# Tuning a nanobody against a Ruminococcus DUF1893 protein

The target is a DUF1893 domain-containing protein from Ruminococcus: MITEMTYARQMLSIGGYKLVVCAKDSVHVSEDSGLDSLLSLVGEDTWIGAAAADKVVGKAAAMLFVLLRVKSLYAEVITETAKAVLEAQGIECVYGTLVERLIDADGKVCPSELAVENVVDPSDAPAALK

The starting binder is a nanobody: QVQLVESGGGLVQAGGSLRLSCAASGRTVSDLNIGWFRQAPGKEREIVGAILRVGGRKYYADSVRGRVTISRDYAQNTVYLQMNSLKPEDTAVYYCAADDSLDLFPFAKPSAYSYWGQGTQVTVSS

The two are predicted to dock like this:
Amino acid sequence: MITEMTYARQMLSIGGYKLVVCAKDSVHVSEDSGLDSLLSLVGEDTWIGAAAADKVVGKAAAMLFVLLRVKSLYAEVITETAKAVLEAQGIECVYGTLVERLIDADGKVCPSELAVENVVDPSDAPAALK
Amino acid sequence: QVQLVESGGGLVQAGGSLRLSCAASGRTVSDLNIGWFRQAPGKEREIVGAILRVGGRKYYADSVRGRVTISRDYAQNTVYLQMNSLKPEDTAVYYCAADDSLDLFPFAKPSAYSYWGQGTQVTVSS
Repeated sequence: MITEMTYARQMLSIGGYKLVVCAKDSVHVSEDSGLDSLLSLVGEDTWIGAAAADKVVGKAAAMLFVLLRVKSLYAEVITETAKAVLEAQGIECVYGTLVERLIDADGKVCPSELAVENVVDPSDAPAALK
Repeated sequence: QVQLVESGGGLVQAGGSLRLSCAASGRTVSDLNIGWFRQAPGKEREIVGAILRVGGRKYYADSVRGRVTISRDYAQNTVYLQMNSLKPEDTAVYYCAADDSLDLFPFAKPSAYSYWGQGTQVTVSS
């Protein structure tokens, strides 16, 4: 029987998903590149202690994972700020690539990252992202 | 080898509820990955939710999450889709699908499922 983390990482790899959250009795997957799917999980106790796997994790996503109260996260790409947010909350984090910021080909910072740039308390992140 | 028969569809007003049933034969429902799919006219078949063979984990698509519940009745060898707070955009033919794979099963993809029911129409009027 594979662990929730192993399951989540494998689904991320083979399923074309950008987000997988695996709890004891539930699983969530999304192919969407934005944060709407992850936001939709906020406020549900279902995900407490879950394992998550995500393609790209910036500060915005990290704050949402804190709100879900996941136990562990795998990120293919994670920012330095996101890593710090997760570590401050004791969430185990494994990652492939660590980067300073999420930027596009033109050198512009991801809009979601700008939206939460000055957010300190994760509970304020959902409002900032809407 | 596995046969699936959906029932419970019908016409309902927006805000109403329906329970769809998927009666299985040939295999026990606990040995199957079972997905509920729907197809509106002119659209591709899309997942509504699933209950997985391994672990009994449940998945719900974002468009229906919070409004639907999947459950299994082992005595009747049946899987249910309870739908609440129905909206006109929920109008579609609903299909039950099954597959007996044990490993990483791509439950959101219709092509992964070996067995399909005939479908049951759900129409939500405004």

Residues are numbered sequentially along each chain, without an antibody numbering scheme. All structures and binding effects here come from computational prediction, not laboratory tests.

The site combines a helix, a strand and neighboring loops. In the binder's CDR2 loop, Arg57 forms a salt bridge with target Glu4, Lys58 makes backbone hydrogen bonds with target Asp25 and Val27, and Tyr59 lies along the strand from Val27 to Val29. In CDR3, Leu104 rests against target Gln10, Met11 and Ile14, while Phe107 covers target Met11, Val27 and Val29. Framework Arg65 pairs with target Glu44.

Each design mutates the current lead, initially the starting nanobody. Mutations always refer to the binder.

## Design 1: Gly55Arg

The Gly55Arg variant is predicted to bind the target more tightly than the starting nanobody. Glycine at this CDR2 position only grazes target Lys24. Arginine lies against that lysine, hydrogen bonds to its backbone and forms a salt bridge with target Asp25. These gains probably outweigh the repulsion between two neighboring positive charges. This design becomes the current lead.

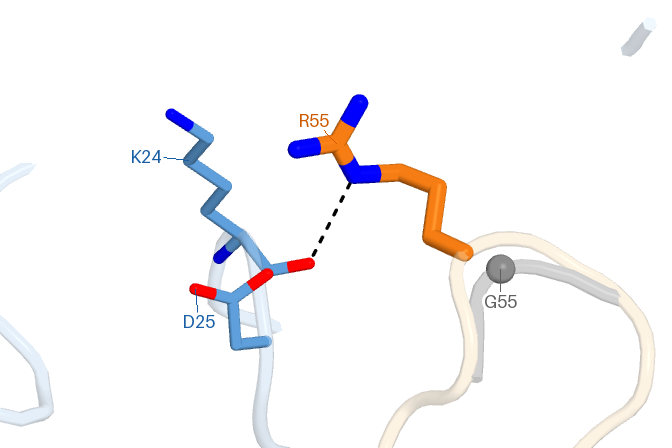
Gly55Arg beside target Lys24 and Asp25, with the old side chain in gray, the new one in orange and target residues in blue. Only one of the repeated predictions is pictured each time, with dashes for its possible hydrogen bonds; only those that persist from model to model count as bonds in the text.

## Design 2: Arg57Lys, Tyr59Phe, Leu104Trp

Against the current lead, the Arg57Lys, Tyr59Phe and Leu104Trp variant loses heavily on predicted affinity. Lys57 keeps the salt bridge to target Glu4 but lets go of Ser26 and Val27, and binder Arg55 leaves target Lys24. Phe59 preserves the tyrosine's strand contacts, while Trp104 gains packing along the target helix. Added contacts evidently guarantee nothing, though no single mutation can be blamed. The lead stands.

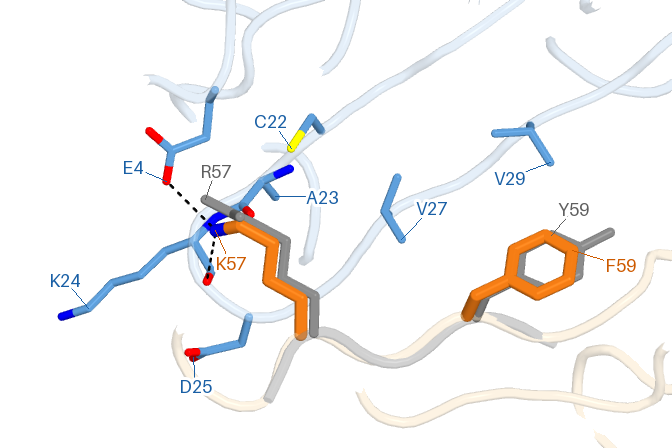
Arg57Lys and Tyr59Phe near target Glu4, Asp25, Val27 and Val29.

## Design 3: Val54Tyr, Gly56Ser, Pro106Lys

Modelled binding after Val54Tyr, Gly56Ser and Pro106Lys is better than that of the current lead. Valine at 54 touches target Met1, whereas tyrosine hydrogen bonds to Glu4 and sits against Tyr7, a pairing that suits an aromatic ring with a hydroxyl. Position 56 still only brushes target Asp25. In CDR3, lysine's long aliphatic stem settles against target Ile14 and Gly15, where proline makes little contact. Binder Arg55 also gains a salt bridge to target Glu4. The credit cannot be divided, and all three mutations carry forward.

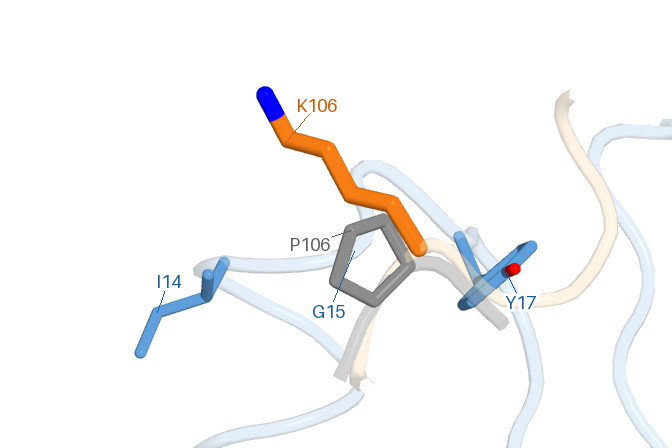
Pro106Lys beside target Ile14, Gly15 and Tyr17.

## Design 4: Ser56Gly, Tyr59Leu, Phe107Tyr

The complex bearing Ser56Gly, Tyr59Leu and Phe107Tyr is expected to be much looser than with the current lead. Position 56 remains peripheral, but Leu59 loses target His28. Tyr107 rests on target Tyr17 and Val29, giving up the phenylalanine's contacts with Met11 and Val27 and its backbone hydrogen bond to Tyr17. The added hydroxyl may fit poorly on this hydrophobic patch, although the smaller residue at 59 could also matter. None is kept.

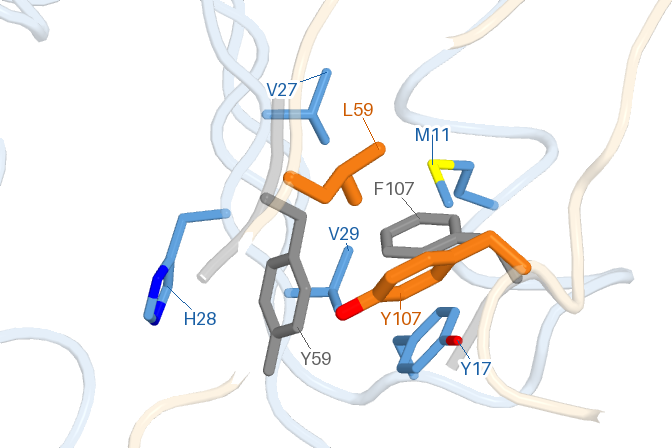
Phe107Tyr and Tyr59Leu near target Met11, Tyr17, Val27, His28 and Val29.

## Design 5: Ser56Pro, Phe105Leu

Ser56Pro with Phe105Leu seems to diminish predicted affinity sharply. In the current lead, CDR3 residue Phe105 lies across target Tyr7, Gln10, Met11 and Ile14, and its backbone hydrogen bonds to Tyr17. Leucine keeps all these partners, and Pro56 hardly meets the target, so the direct contacts do not explain the drop. Leucine may fill the space less well, or proline may strain CDR2. Both are discarded.

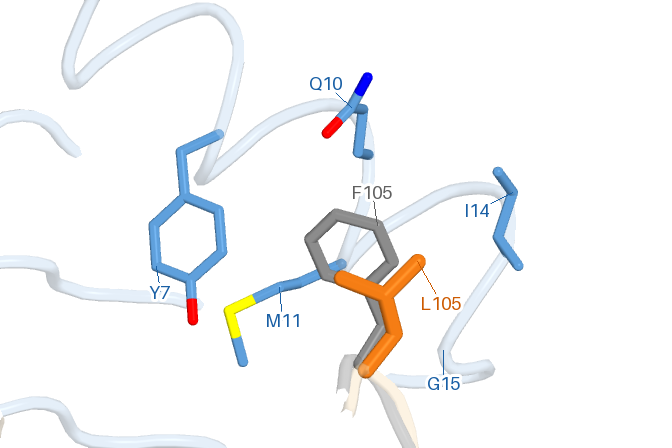
Phe105Leu against target Tyr7, Gln10, Met11 and Ile14.

## Design 6: Leu52Ile, Arg57Asp, Phe105Leu

Our calculations indicate that Leu52Ile, Arg57Asp and Phe105Leu together strongly disfavor complex formation. Position 52 in CDR2 makes only faint contact either way. Asp57 loses the salt bridge to target Glu4 and the hydrogen bond to the Ala23 backbone, and it places a negative charge beside Asp25. Repulsion is plausible, but Leu105, here without its hydrogen bond to target Tyr17, may contribute too. The lead is unchanged.

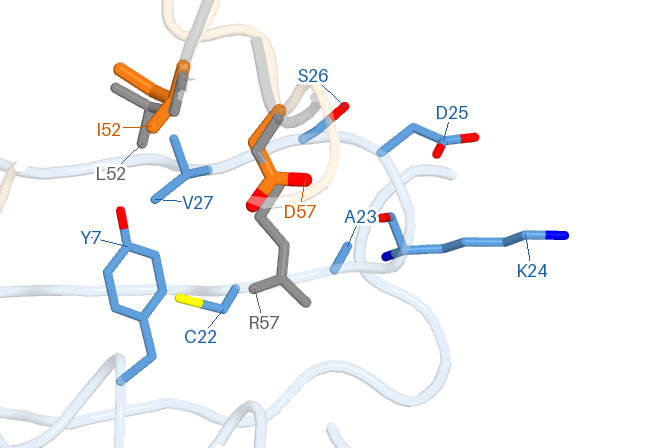
Arg57Asp and Leu52Ile near target Tyr7, Ala23, Asp25, Ser26 and Val27.

## Design 7: Phe105Gly

The Phe105Gly variant is predicted to bind far less tightly than the current lead. Glycine keeps the backbone hydrogen bond to target Tyr17 but abandons Tyr7, Gln10, Met11 and Ile14. Binder Lys106 and Ala108 lose contacts as well. Because the mutation stands alone, it suggests that the ring both covers the helix and steadies CDR3. Phenylalanine stays.

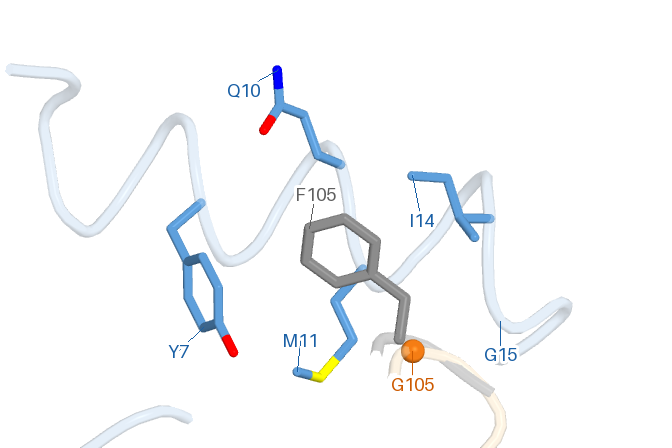
Phe105Gly facing target Tyr7, Gln10, Met11 and Ile14.

## Design 8: Tyr59Val, Phe105Ile

Against the current lead, the Tyr59Val and Phe105Ile variant loses badly on computed affinity. Valine only skims target Val27, where tyrosine spans Val27 to Val29. Ile105 still meets the helix but lacks the backbone hydrogen bond to target Tyr17. Short, branched side chains probably substitute poorly for a broad ring at one or both positions. Neither is retained.

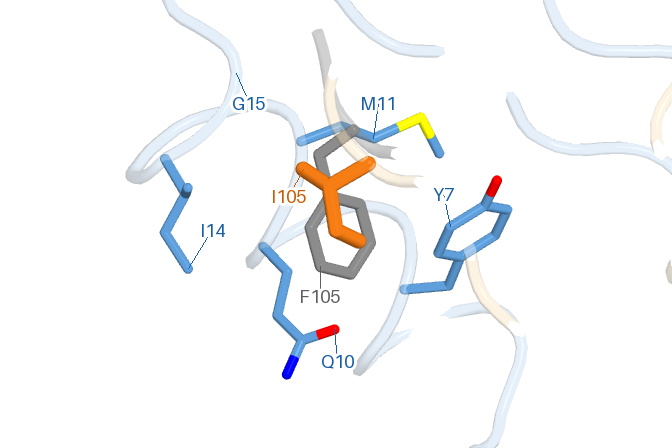
Phe105Ile beside target Tyr7, Gln10, Met11 and Ile14.

## Design 9: Phe107Asp

Predicted binding after Phe107Asp is far worse than that of the current lead. The variant cannot be placed reliably on the target, so its contacts are unknown. Phenylalanine covers target Met11, Val27 and Val29, and burying a carboxylate among these nonpolar side chains would likely be costly. The mutation is dropped.

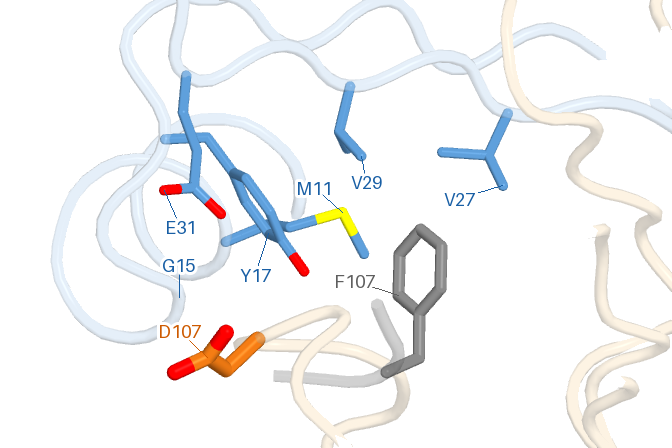
Phe107Asp laid onto the current lead's pose, near target Met11, Tyr17, Val27, Val29 and Glu31.

## Design 10: Tyr54Ile, Phe105Pro, Lys106Gly

The modelled complex carrying Tyr54Ile, Phe105Pro and Lys106Gly is likely much looser than with the current lead. Ile54 loses target Glu4 and Tyr7. Pro105 reaches only Met11 and Ile14 on the helix, and Gly106 trades packing on target Ile14 and Gly15 for a backbone hydrogen bond to Tyr17. Both loops give up coverage, which may account for the result. The lead holds.

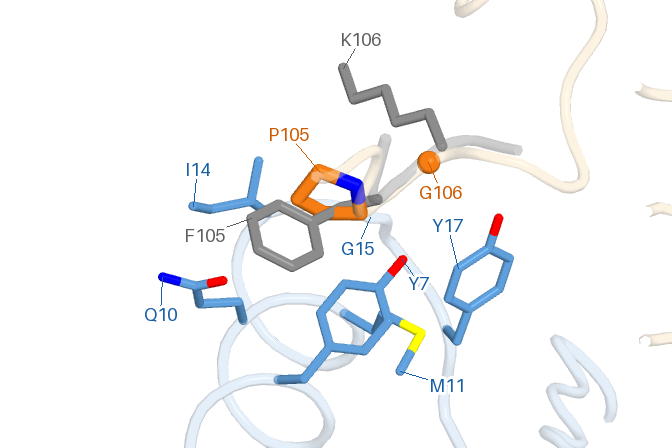
Phe105Pro and Lys106Gly near target Tyr7, Met11, Ile14, Gly15 and Tyr17.

## Design 11: Arg55Lys, Ser56Thr

Arg55Lys with Ser56Thr seems to leave predicted affinity essentially intact. Lysine preserves the salt bridge to target Glu4, and threonine, like serine, scarcely reaches Asp25. Either positive side chain appears to serve at 55. With no clear gain, the lead keeps Arg55 and Ser56.

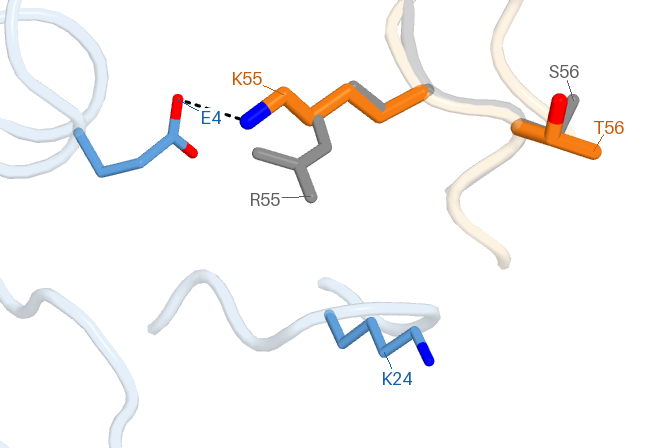
Arg55Lys and Ser56Thr near target Glu4 and Lys24.

## Design 12: Arg57Tyr, Lys106Pro

Our calculations indicate that Arg57Tyr with Lys106Pro is roughly neutral toward complex formation. Tyr57 replaces the salt bridge to target Glu4 with a hydrogen bond and extends its packing to Tyr7, Cys22 and Lys24. Pro106 keeps target Gly15 but loses Ile14. Gains and losses may cancel, and a positive charge at 57 appears dispensable. Neither mutation is adopted.

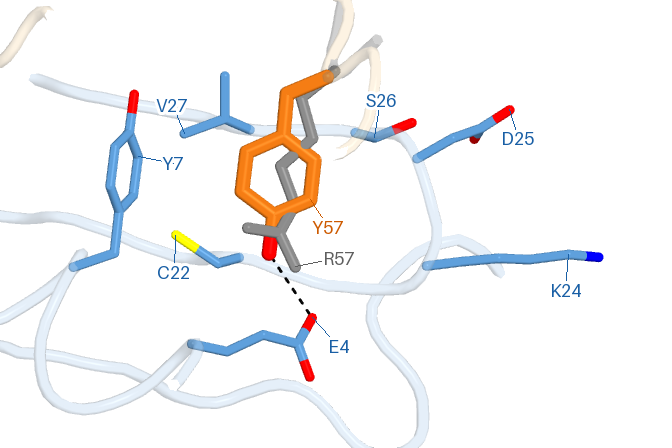
Arg57Tyr among target Glu4, Tyr7, Cys22 and Lys24 through Val27.

## Design 13: Asp103Phe, Ala108Val

The Asp103Phe and Ala108Val variant is predicted to bind more tightly than the current lead. Aspartate at 103 in CDR3 hardly touches target Tyr7, whereas phenylalanine lies against both Ile2 and Tyr7. Val108 stays on target Tyr17, though without alanine's backbone hydrogen bond. Extra hydrophobic coverage plausibly explains the gain, as might removing a negative charge near an acidic part of the target. The pair, untested separately, enters the new lead.

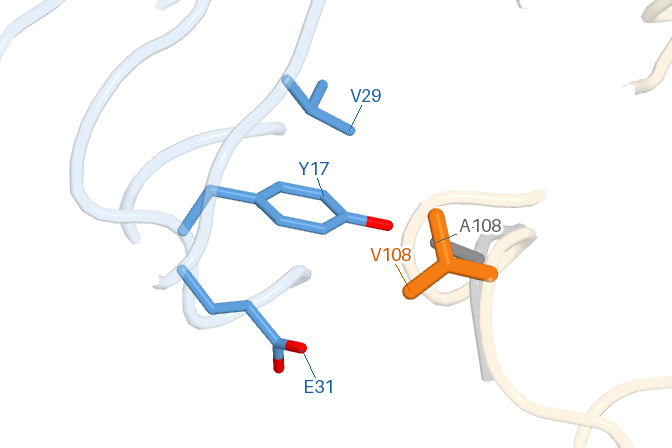
Ala108Val near target Tyr17, Val29 and Glu31.

## Design 14: Arg57Pro, Phe105Tyr

Against the current lead, the Arg57Pro and Phe105Tyr variant roughly ties on predicted affinity. Pro57 retains only target Ser26 and Val27, losing the Glu4 salt bridge. Tyr105 keeps the phenylalanine's helix contacts and adds a hydrogen bond to target Gln10. Binder Tyr54 and Arg55 also gain hydrogen bonds to the target Ile2 backbone, perhaps offsetting the loss at 57. The lead remains in place.

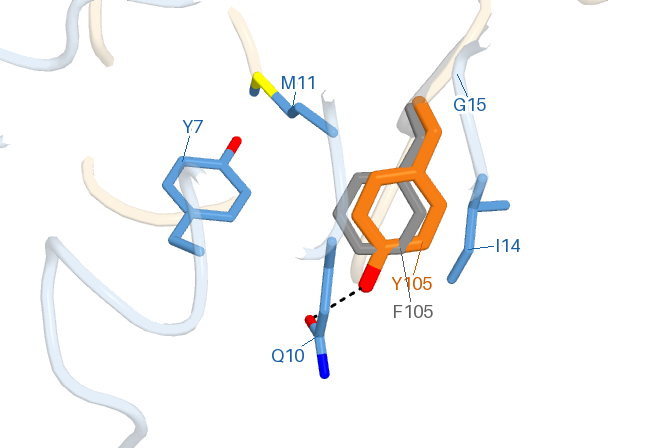
Phe105Tyr against target Tyr7, Gln10, Met11 and Ile14.

## Design 15: Ser56Gly

Computed binding after Ser56Gly is on par with that of the current lead. Both residues only brush target Asp25, so the serine side chain seems to contribute little. This hints that the other mutations drive the outcomes of designs 3 and 4. Ser56 is retained.

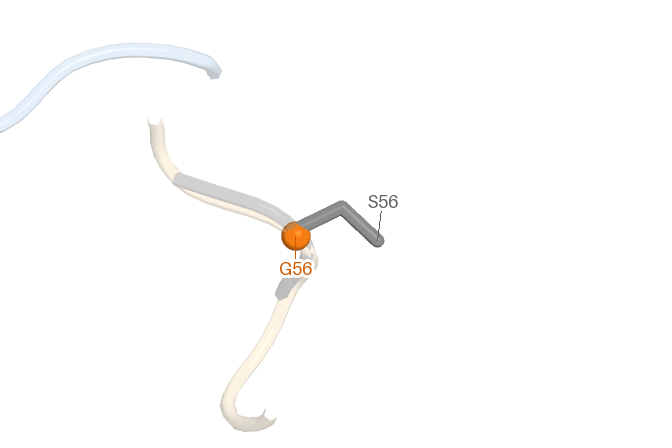
Ser56Gly, with no target residue close enough to be drawn.

## Design 16: Phe105Gly, Phe107Leu

The complex bearing Phe105Gly and Phe107Leu is expected to be much looser than with the current lead. Gly105 again strips the packing from the target helix, while Leu107 preserves contacts with target Met11, Val29 and Tyr17. Given design 7, the glycine could explain the loss by itself, leaving leucine's effect unresolved. Neither is kept.

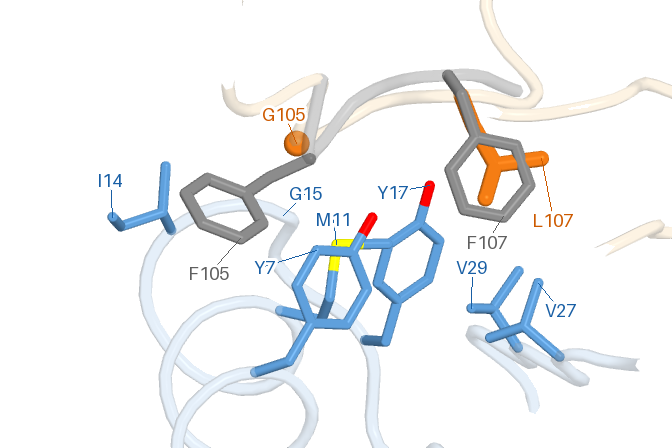
Phe105Gly and Phe107Leu near target Tyr7, Met11, Ile14, Tyr17 and Val29.

## What the predictions favor

Design 13 is the best overall, with a confidently modelled interface and far better predicted binding than the starting nanobody. It carries Val54Tyr, Gly55Arg, Gly56Ser, Asp103Phe, Pro106Lys and Ala108Val.

Its sequence is: QVQLVESGGGLVQAGGSLRLSCAASGRTVSDLNIGWFRQAPGKEREIVGAILRYRSRKYYADSVRGRVTISRDYAQNTVYLQMNSLKPEDTAVYYCAADDSLFLFKFVKPSAYSYWGQGTQVTVSS

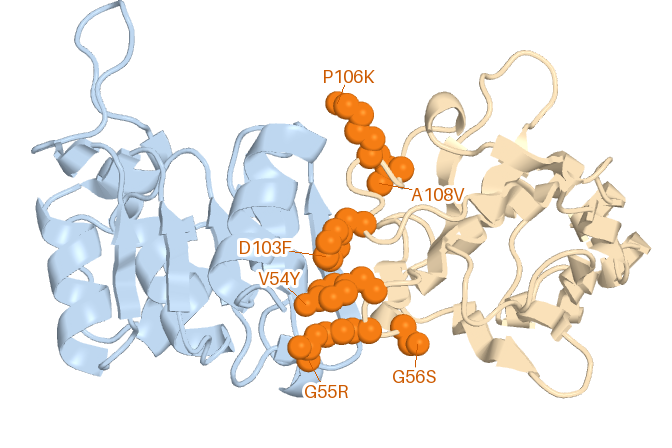
The final complex, with the target in pale blue, the binder in pale orange and side chains that differ from the start as orange spheres.

The predictions favor a hydrophobic CDR3 built around two rings: phenylalanine or perhaps tyrosine at 105 against the target helix, and phenylalanine at 107 over target Met11 and Val29. Binder Phe103, Lys106 and Val108 extend that surface, although their separate contributions are unknown.

In CDR2, they favor a positive residue at 55 near the target's acidic Glu4 and Asp25, with Tyr54 reaching Glu4 and Tyr7, and the backbone of residue 58 paired with the target. Tyr59 is worth keeping on the strand, though its replacements are only tested alongside other mutations. Position 56 accepts glycine, serine or threonine, and 57 tolerates tyrosine or proline in the combinations tried.

The clearest things to avoid are removing the ring at 105 and placing aspartate at 107. Aspartate at 57, proline at 56, tryptophan at 104 and tyrosine at 107 also warrant caution, since each appears only in a combination predicted to bind far more weakly.